Interviewer: What surface of the target does the binder cover?

Designer: A mostly helical face of a DNA polymerase related protein from Saccharopolyspora erythraea. It combines a hydrophobic patch with a short loop and several arginines.

Interviewer: The target sequence is: MRPEIVVCLGATAAQALMGSDFRISKERGVLLDFPEIAGVEPRPASLLATTHPSAVVRAPDRREAYRGLLSDLEVVAAALGS

The binder is an antibody Fv, numbered sequentially along each chain, and it starts as: VH: EVQLQQSGAEIVRSGASVKLSCAASGFSVKRAFIHWVKQRPEQGLEWIGWIFPLLGLTAYAPKFQGKATMTADTSSNTAYLQLSRLTSEDTAVYFCNGLYATKNGEVMEYWGQGTTLTVSS VL: DVLMTQTPLSLPVSLGDQASISCRSSQSLLTSDGKSSLEWYLQKPGQSPKLLIYKDSPYDSGVPDRFSGSGSGTDFTLKISRVEAEDLGVYYCFQVYGSPLTFGGGTKLEIK

Predicted starting complex, target first:
């Protein structure tokens, strides 16, 4: 098995792959099955969306946003080491 | 104990380049935001940009694009600021700043001591 | 760019005085949480800047209670209720609302 995870940084990147209805505030930090997209082969196994680092620096609560970014990236690290 | 140790004062000729360093201990540069700030007596503090080495991302203030280049070497836990085509306007003190997470999840900010750069004609 | 204007440029005081420093932004810094994305730094002589106020509140427990931030939108004030010798230095406001991030011009708090 070669697990492959795509990490989307910010809402625009995530919506490009998951559709305009995707809401990063609600679905960030969760490993999702990578969607079937025409012309994308080989298909990655999973996708995770998280906040773009530039948004963390400017976030209304910078400490919470930073912790959230790091927490989301730990989910990716754990999945890669399984 | 957290430290950000910046490299020593530099005197460099106009037109040259210089690379300033900011070595961290007590936290990982890879997982931090490292900001760079310029200070001149008459201009106060100016934000240059930040680097987030974990994802290989940077952001620069427009006035410093083409002038400044931020890099990091995670094996030495050191961030760098390179300044090119130096002029007298680049004579300043340059600070690095680390925004990082502690083991218990606290987010902390720490400043280096600053590096004085003097550009001679 | 968001322009940050501080007044006064120099503020001479006697120890024990109340001090008030003003910062005005060229556009609103108000965010969805009802607070403004503004910070206050103090740079003591010969030192690097240190964060004092993050969104109207002391940054950590090491910041004395005599420091307080107020204001919203475009007009902001840092107050020091009883100035002590350790409070002398240059105060900067700093906006983290828009890119590029920008500082005010600074206010030097000094003894009369």
């Amino acid at each position: 098995m070669r697990p492959e995870i795509v990490v989307c940084l910010g809402a625009t990147a995530a919506q490009a792959l998951m559709g305009s209805d995707f809401r990063i505030s609600k679905e960030r930090g969760v490993l999702l099955d990578f969607p079937e997209i025409a012309g994308v082969e080989p298909r990655p196994a999973s996708l995770l969306a998280t906040t773009h680092p530039s948004a963390v620096v400017r976030a209304p609560d910078r400490r919470e946003a930073y912790r959230g970014l790091l927490s989301d990236l730990e989910v990716v690290a754990a999945a890669l080491g399984s | 104990e957290v430290q950000l140790q910046q490299s020593g004062a530099e005197i460099v000729r106009s037109g040259a380049s210089v690379k300033l360093s900011c070595a961290a201990s007590g936290f990982s540069v890879k997982r931090a935001f490292i900001h760079w700030v310029k200070q001149r007596p008459e201009q106060g503090l100016e934000w240059i940009g930040w680097i987030f080495p974990l994802l290989g991302l940077t952001a620069y203030a427009p006035k410093f694009q083409g002038k400044a280049t931020m890099t990091a070497d995670t094996s030495s836990n050191t961030a760098y600021l390179q300044l090119s085509r130096l002029t007298s306007e680049d004579t300043a003190v340059y600070f690095c700043n680390g925004l990082y997470a502690t083991k218990n999840g606290e987010v902390m900010e720490y400043w280096g001591q600053g590096t004085t750069l003097t550009v001679s004609s | 760019d968001v322009l940050m204007t501080q007044t006064p440029l120099s503020l001479p005081v006697s120890l024990g005085d109340q001090a008030s420093i003003s910062c005005r932004s060229s556009q609103s810094l108000l965010t969805s949480d009802g607070k403004s994305s503004l910070e206050w730094y103090l740079q003591k002589p010969g030192q690097s800047p240190k964060l004092l106020i993050y969104k109207d509140s002391p940054y950590d427990s090491g910041v004395p209670d005599r420091f307080s931030g107020s204001g919203s939108g475009t007009d902001f004030t840092l107050k020091i209720s009883r100035v002590e010798a350790e409070d002398l230095g240059v105060y900067y406001c700093f906006q983290v609302y828009g890119s590029p991030l920008t500082f005010g011009g600074g206010t030097k708090l000094e003894i009369k």

How are the designs judged?

Designer: Every structure and binding outcome here comes from a computer prediction, with nothing measured. Each design is compared with the reference, the best one so far.

Interviewer: What happens with light glutamate 39 to leucine, in CDR-L1?

Designer: Predicted binding is reduced. Light Glu39 forms a salt bridge with target Arg62, and with leucine the complex has no reliable placement. Leucine cannot balance the arginine's charge, which probably explains the loss.

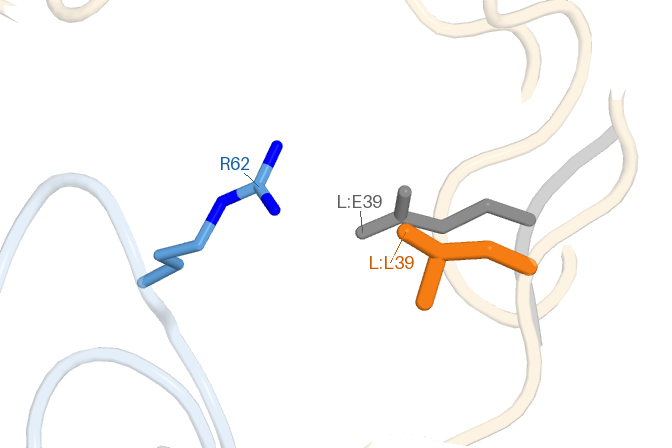
Light glutamate 39 to leucine beside target Arg62, with the old side chain gray, the new one orange and target residues blue. Each close-up shows one of several predicted models, with close polar atoms joined by dashes; only those that persist from model to model count as bonds in the text.

Interviewer: And heavy phenylalanine 33 to valine, in CDR-H1?

Designer: That design underperforms in silico. The phenylalanine lies against target Pro53, Val56, Val57 and Tyr66, while the valine variant yields no trustworthy pose. Valine is hydrophobic too, but likely too short to span this patch.

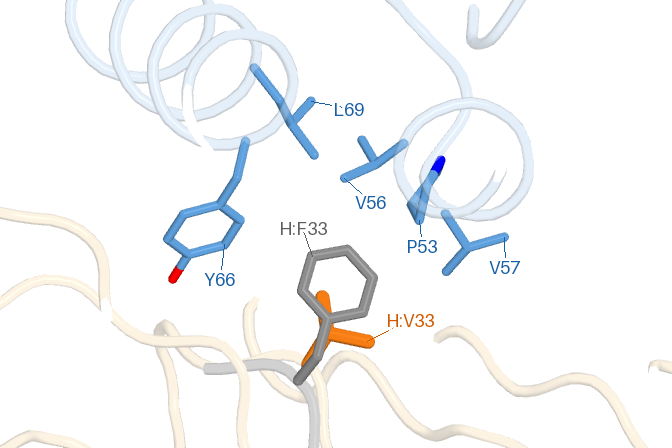
Heavy phenylalanine 33 to valine, with target Pro53, Val56, Val57, Tyr66 and Leu69.

Interviewer: What about heavy arginine 31 to phenylalanine in CDR-H1, together with heavy glycine 105 to arginine in CDR-H3?

Designer: Predicted binding is essentially unchanged. Heavy position 31 loses its salt bridge to target Glu74, and the new heavy Arg105 forms one with that same glutamate. Both positions keep their backbone hydrogen bonds, to target Tyr66 and Arg67 respectively. One bridge may replace the other, or neither may matter much.

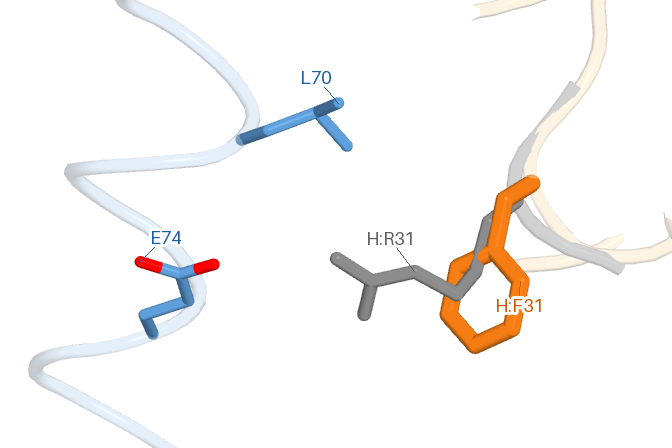
Heavy arginine 31 to phenylalanine, with target Leu70 and Glu74.

Interviewer: How does light glycine 98 to threonine fare, in CDR-L3?

Designer: The calculation rates it about level with the reference. Glycine only grazes target Arg58, and threonine does the same, so the added side chain seems to find little to engage.

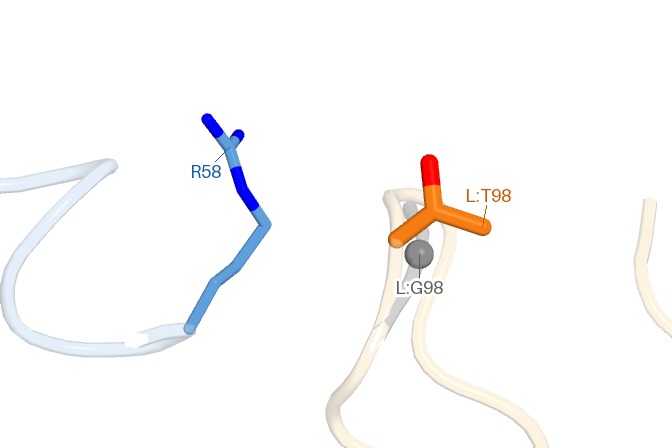
Light glycine 98 to threonine, near target Arg58.

Interviewer: Suppose heavy phenylalanine 33 to leucine is paired with heavy glycine 105 to lysine.

Designer: The pair is predicted to bind more weakly. No dependable pose emerges, so neither the ring's packing nor the glycine's backbone bond to target Arg67 has a counterpart to examine. The mutations cannot be separated, but I suspect the missing ring, since valine at heavy 33 is also disfavored and a long, positive residue at heavy 105 is tolerated in the earlier pair.

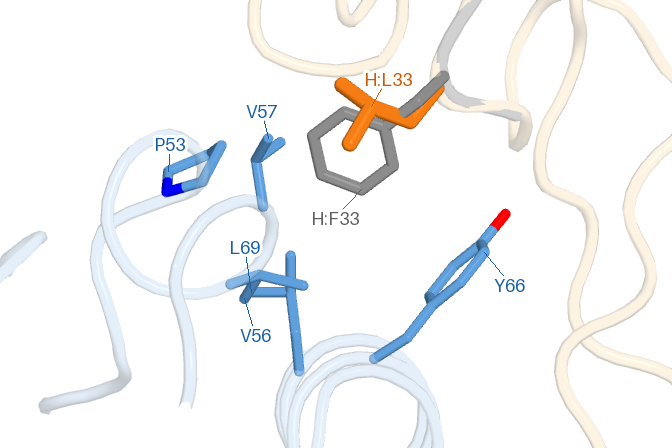
Heavy phenylalanine 33 to leucine, laid onto the earlier design's pose, with target Pro53, Val56, Val57, Tyr66 and Leu69.

Interviewer: And heavy arginine 31 to glutamine, alone?

Designer: It makes no appreciable difference to predicted binding. The salt bridge to target Glu74 disappears, while the backbone hydrogen bond to target Tyr66 stays. With no replacement charge supplied, this suggests the bridge is dispensable. Exposed ion pairs often contribute little, because water competes for both partners.

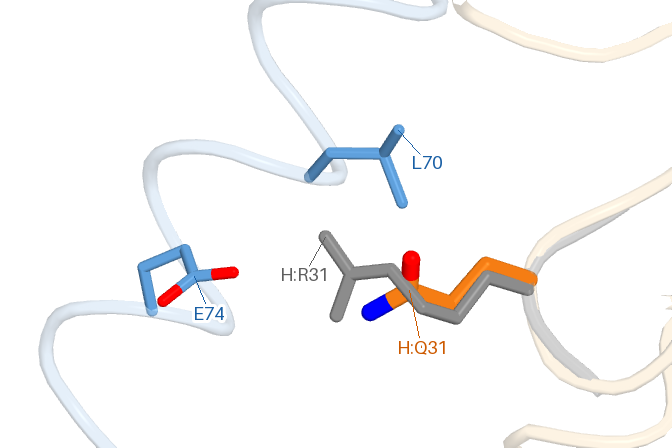
Heavy arginine 31 to glutamine, with target Leu70 and Glu74.

Interviewer: What does light serine 99 to aspartate do, in CDR-L3?

Designer: It is predicted to boost binding, and this design becomes the reference. Both residues only brush target Arg58, so direct contacts do not explain the gain. A negative charge near an arginine-rich surface may help at a distance, though no salt bridge appears.

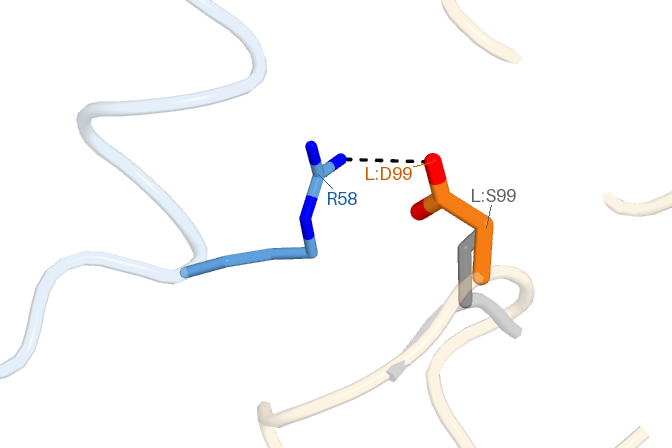
Light serine 99 to aspartate, near target Arg58.

Interviewer: In the same loop, what about light leucine 101 to tyrosine?

Designer: The calculation disfavors it. Leucine makes glancing contact with target Val57 and Arg58, whereas tyrosine rests against Val57. That closer contact does not account for the decline. Perhaps the larger, polar ring fits poorly where the antibody's chains meet.

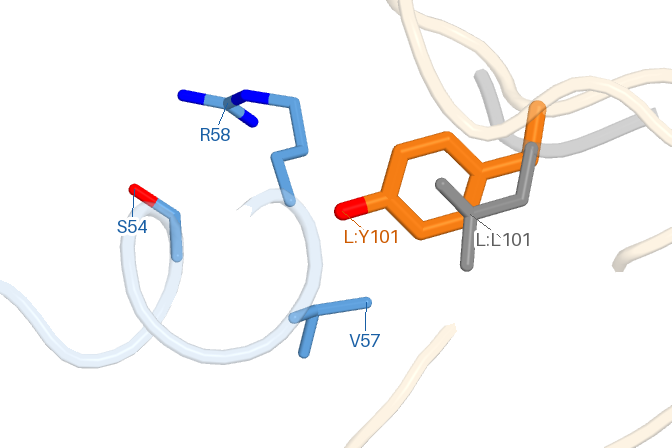
Light leucine 101 to tyrosine, with target Ser54, Val57 and Arg58.

Interviewer: How about heavy alanine 101 to leucine in CDR-H3, with light valine 96 to serine in CDR-L3?

Designer: Predicted binding is improved, and both mutations enter the reference. The alanine hardly reaches target Tyr66 and Leu70, but leucine packs against them and against target Arg67. Meanwhile heavy Leu99 stops packing on Tyr66. Light Ser96 remains at the fringe of target Val57 and Arg58, losing the valine's faint contact with Arg62. Filling hydrophobic space with leucine is a plausible cause, but neither mutation is tested alone.

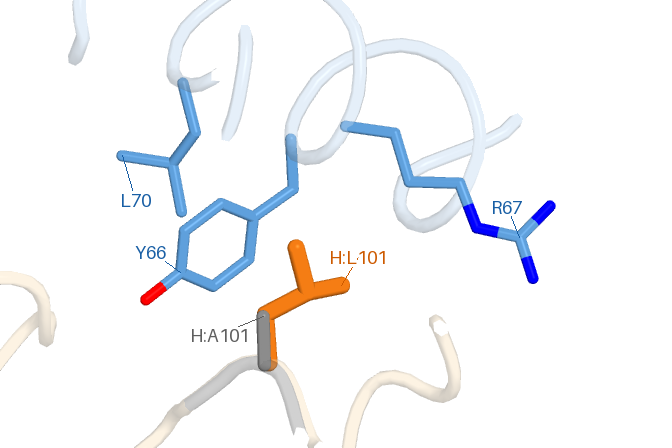
Heavy alanine 101 to leucine, with target Tyr66, Arg67 and Leu70.

Interviewer: And light tyrosine 59 to aspartate, in CDR-L2?

Designer: This design outperforms the reference in silico and takes its place. The tyrosine contacts target Arg63 in the starting design, but by this stage has no stable partner. Aspartate forms a salt bridge with Arg63, which likely suits that positive side chain better. Elsewhere, light Tyr54 gains a hydrogen bond to target Asp61, heavy Phe33 reaches target Leu69, and heavy Val107 takes over from heavy Leu101 against target Arg67.

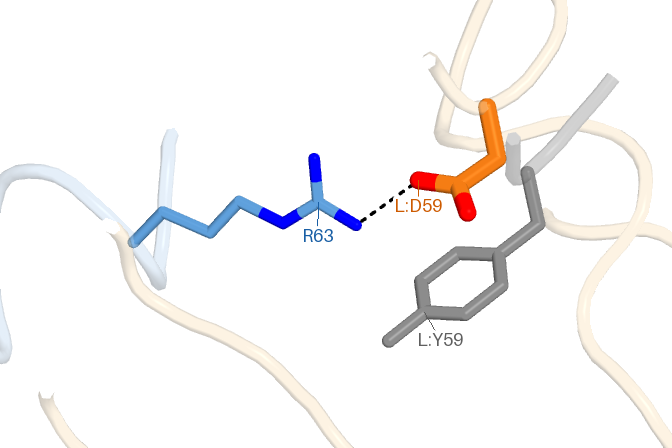
Light tyrosine 59 to aspartate, beside target Arg63.

Interviewer: What comes of light serine 32 to glycine, in CDR-L1?

Designer: Predicted binding stays about the same, so the serine is kept. It only skims target Pro60, and glycine makes no consistent contact. There appears to be little to lose at this edge.

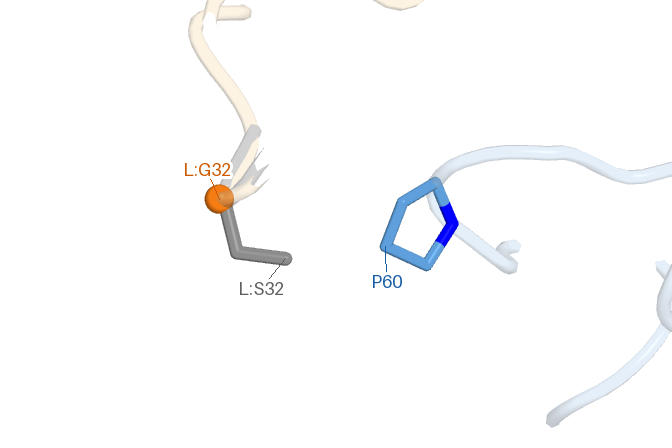
Light serine 32 to glycine, near target Pro60.

Interviewer: What about a framework position, light tyrosine 54 to histidine?

Designer: That is predicted to diminish binding. The tyrosine hydrogen-bonds to target Asp61 and to the backbone of target Arg62 and Arg63, while packing against both arginines. Histidine retains only the packing on Arg63, probably because its smaller ring cannot reach the same partners. Farther away, heavy Phe52 and Leu54 lose contact with target Leu73.

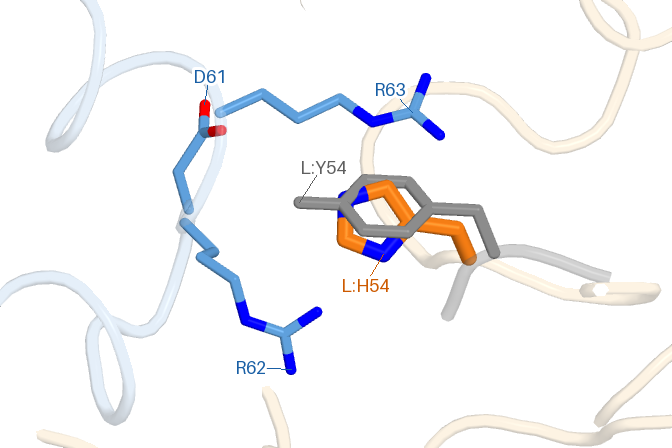
Light tyrosine 54 to histidine, with target Asp61, Arg62 and Arg63.

Interviewer: And light tyrosine 54 to glutamine?

Designer: It is also disfavored by the calculation. Glutamine holds no lasting contact with the target. The salt bridge from light Asp59 to target Arg63 goes too, as does the packing of heavy Phe52 on target Leu73 and of light Leu101 on target Val57. Both replacements can form hydrogen bonds, so tyrosine's reach and broad ring seem to be what this site needs.

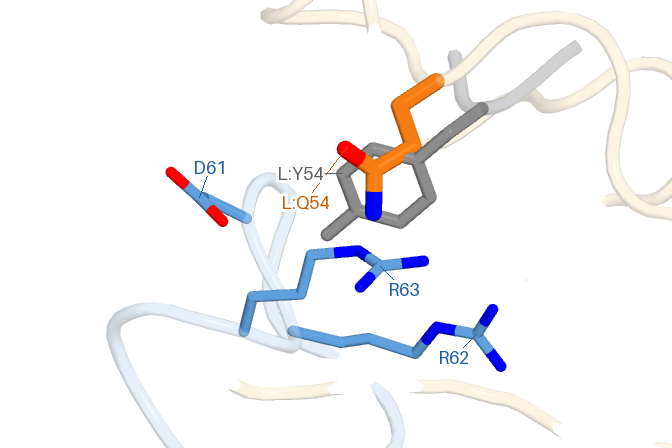
Light tyrosine 54 to glutamine, with target Asp61, Arg62 and Arg63.

Interviewer: How does heavy phenylalanine 52 to serine, in CDR-H2, fare alongside light leucine 101 to tyrosine?

Designer: Predicted binding is greatly reduced. The phenylalanine nestles against target Pro53, Leu69, Leu70 and Leu73, while serine scarcely meets Leu73. Light position 101 packs on target Val57 either way. The neighbors also rearrange: heavy Phe33 leaves target Val56 and Val57 for Leu70, and heavy Arg31 trades its backbone bond to target Tyr66 for packing on Glu74 and Ala77. Removing the ring probably empties a hydrophobic site, but the tyrosine is disfavored by itself and may share the blame.

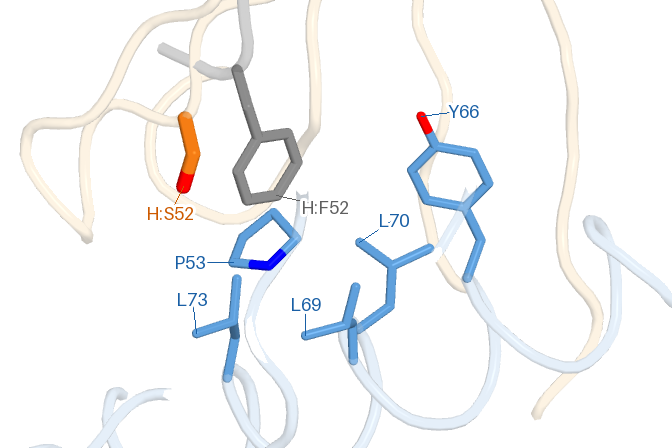
Heavy phenylalanine 52 to serine, with target Pro53, Tyr66, Leu69, Leu70 and Leu73.

Interviewer: And heavy phenylalanine 52 to alanine, with light aspartate 33 to phenylalanine in CDR-L1?

Designer: The combination underperforms in silico. Alanine keeps none of the ring's contacts, although light Phe33 settles on target Pro60, which the aspartate merely grazes. Heavy Lys30 and Arg31 form new hydrogen bonds with target Ser82, but heavy Arg31 and Leu99 lose their backbone bonds to target Tyr66, and heavy Phe33 leaves target Val56. Both designs that shrink heavy 52 disturb this region, suggesting that the ring helps seat the antibody, though each carries a second mutation.

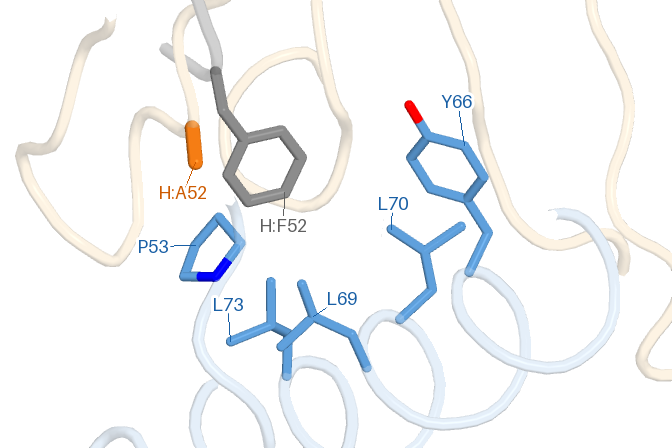
Heavy phenylalanine 52 to alanine, with target Pro53, Tyr66, Leu69, Leu70 and Leu73.

Interviewer: What about heavy valine 107 to proline, in CDR-H3?

Designer: Predicted binding is about unchanged, and the valine stays. Proline preserves the packing on target Arg63 and Arg67 but gives up Tyr66. Heavy Glu109 gains a salt bridge to Arg63, and light Lys55 packs on target Pro60. These shifts may roughly cancel.

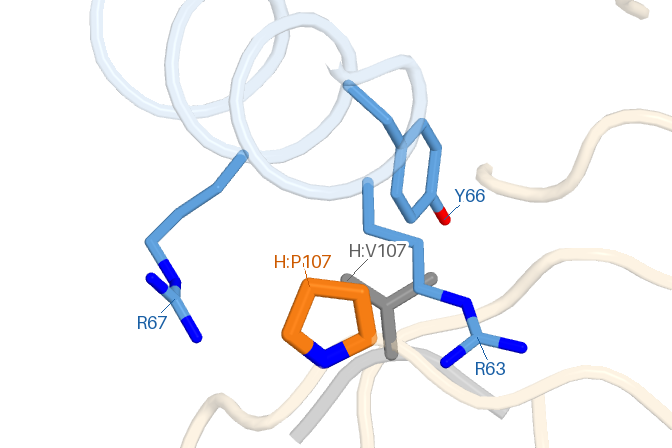
Heavy valine 107 to proline, with target Arg63, Tyr66 and Arg67.

Interviewer: Which design is the best overall?

Designer: The one carrying light serine 99 to aspartate, heavy alanine 101 to leucine, light valine 96 to serine and light tyrosine 59 to aspartate. It is predicted to bind much more tightly than the start, although the modelled interface is only moderately confident.

Its sequence is: VH: EVQLQQSGAEIVRSGASVKLSCAASGFSVKRAFIHWVKQRPEQGLEWIGWIFPLLGLTAYAPKFQGKATMTADTSSNTAYLQLSRLTSEDTAVYFCNGLYLTKNGEVMEYWGQGTTLTVSS VL: DVLMTQTPLSLPVSLGDQASISCRSSQSLLTSDGKSSLEWYLQKPGQSPKLLIYKDSPDDSGVPDRFSGSGSGTDFTLKISRVEAEDLGVYYCFQSYGDPLTFGGGTKLEIK

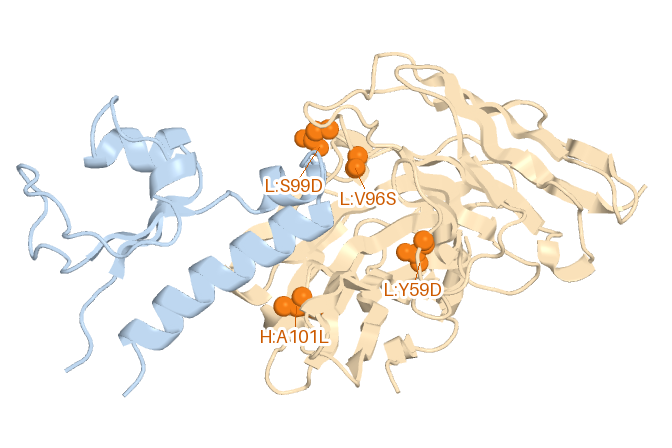
The whole final complex, with the target pale blue, the binder pale orange and the side chains that differ from the start as orange spheres.

Interviewer: So what does this target want from a binder?

Designer: The predictions favor large hydrophobic side chains over the target patch from Pro53 to Leu73. Heavy Phe33 and Phe52 are central, with heavy Trp50, Leu54, Leu55 and Leu57 as untested supporting contacts. Leucine at heavy 101, introduced together with light Ser96, covers target Tyr66 and Leu70.

Around the target's arginines, they favor acidic residues: light Glu39 for Arg62, light Asp59 for Arg63 and light Asp99 near Arg58. Light 54 does best as tyrosine, combining ring packing with hydrogen bonds along target Asp61 to Arg63. Heavy 31, 105 and 107 and light 32 and 98 appear more forgiving.

The changes to avoid, by these calculations, are shrinking the central aromatic rings, replacing light Glu39 with a hydrophobic residue and putting tyrosine at light 101, even though it seems to offer closer contact.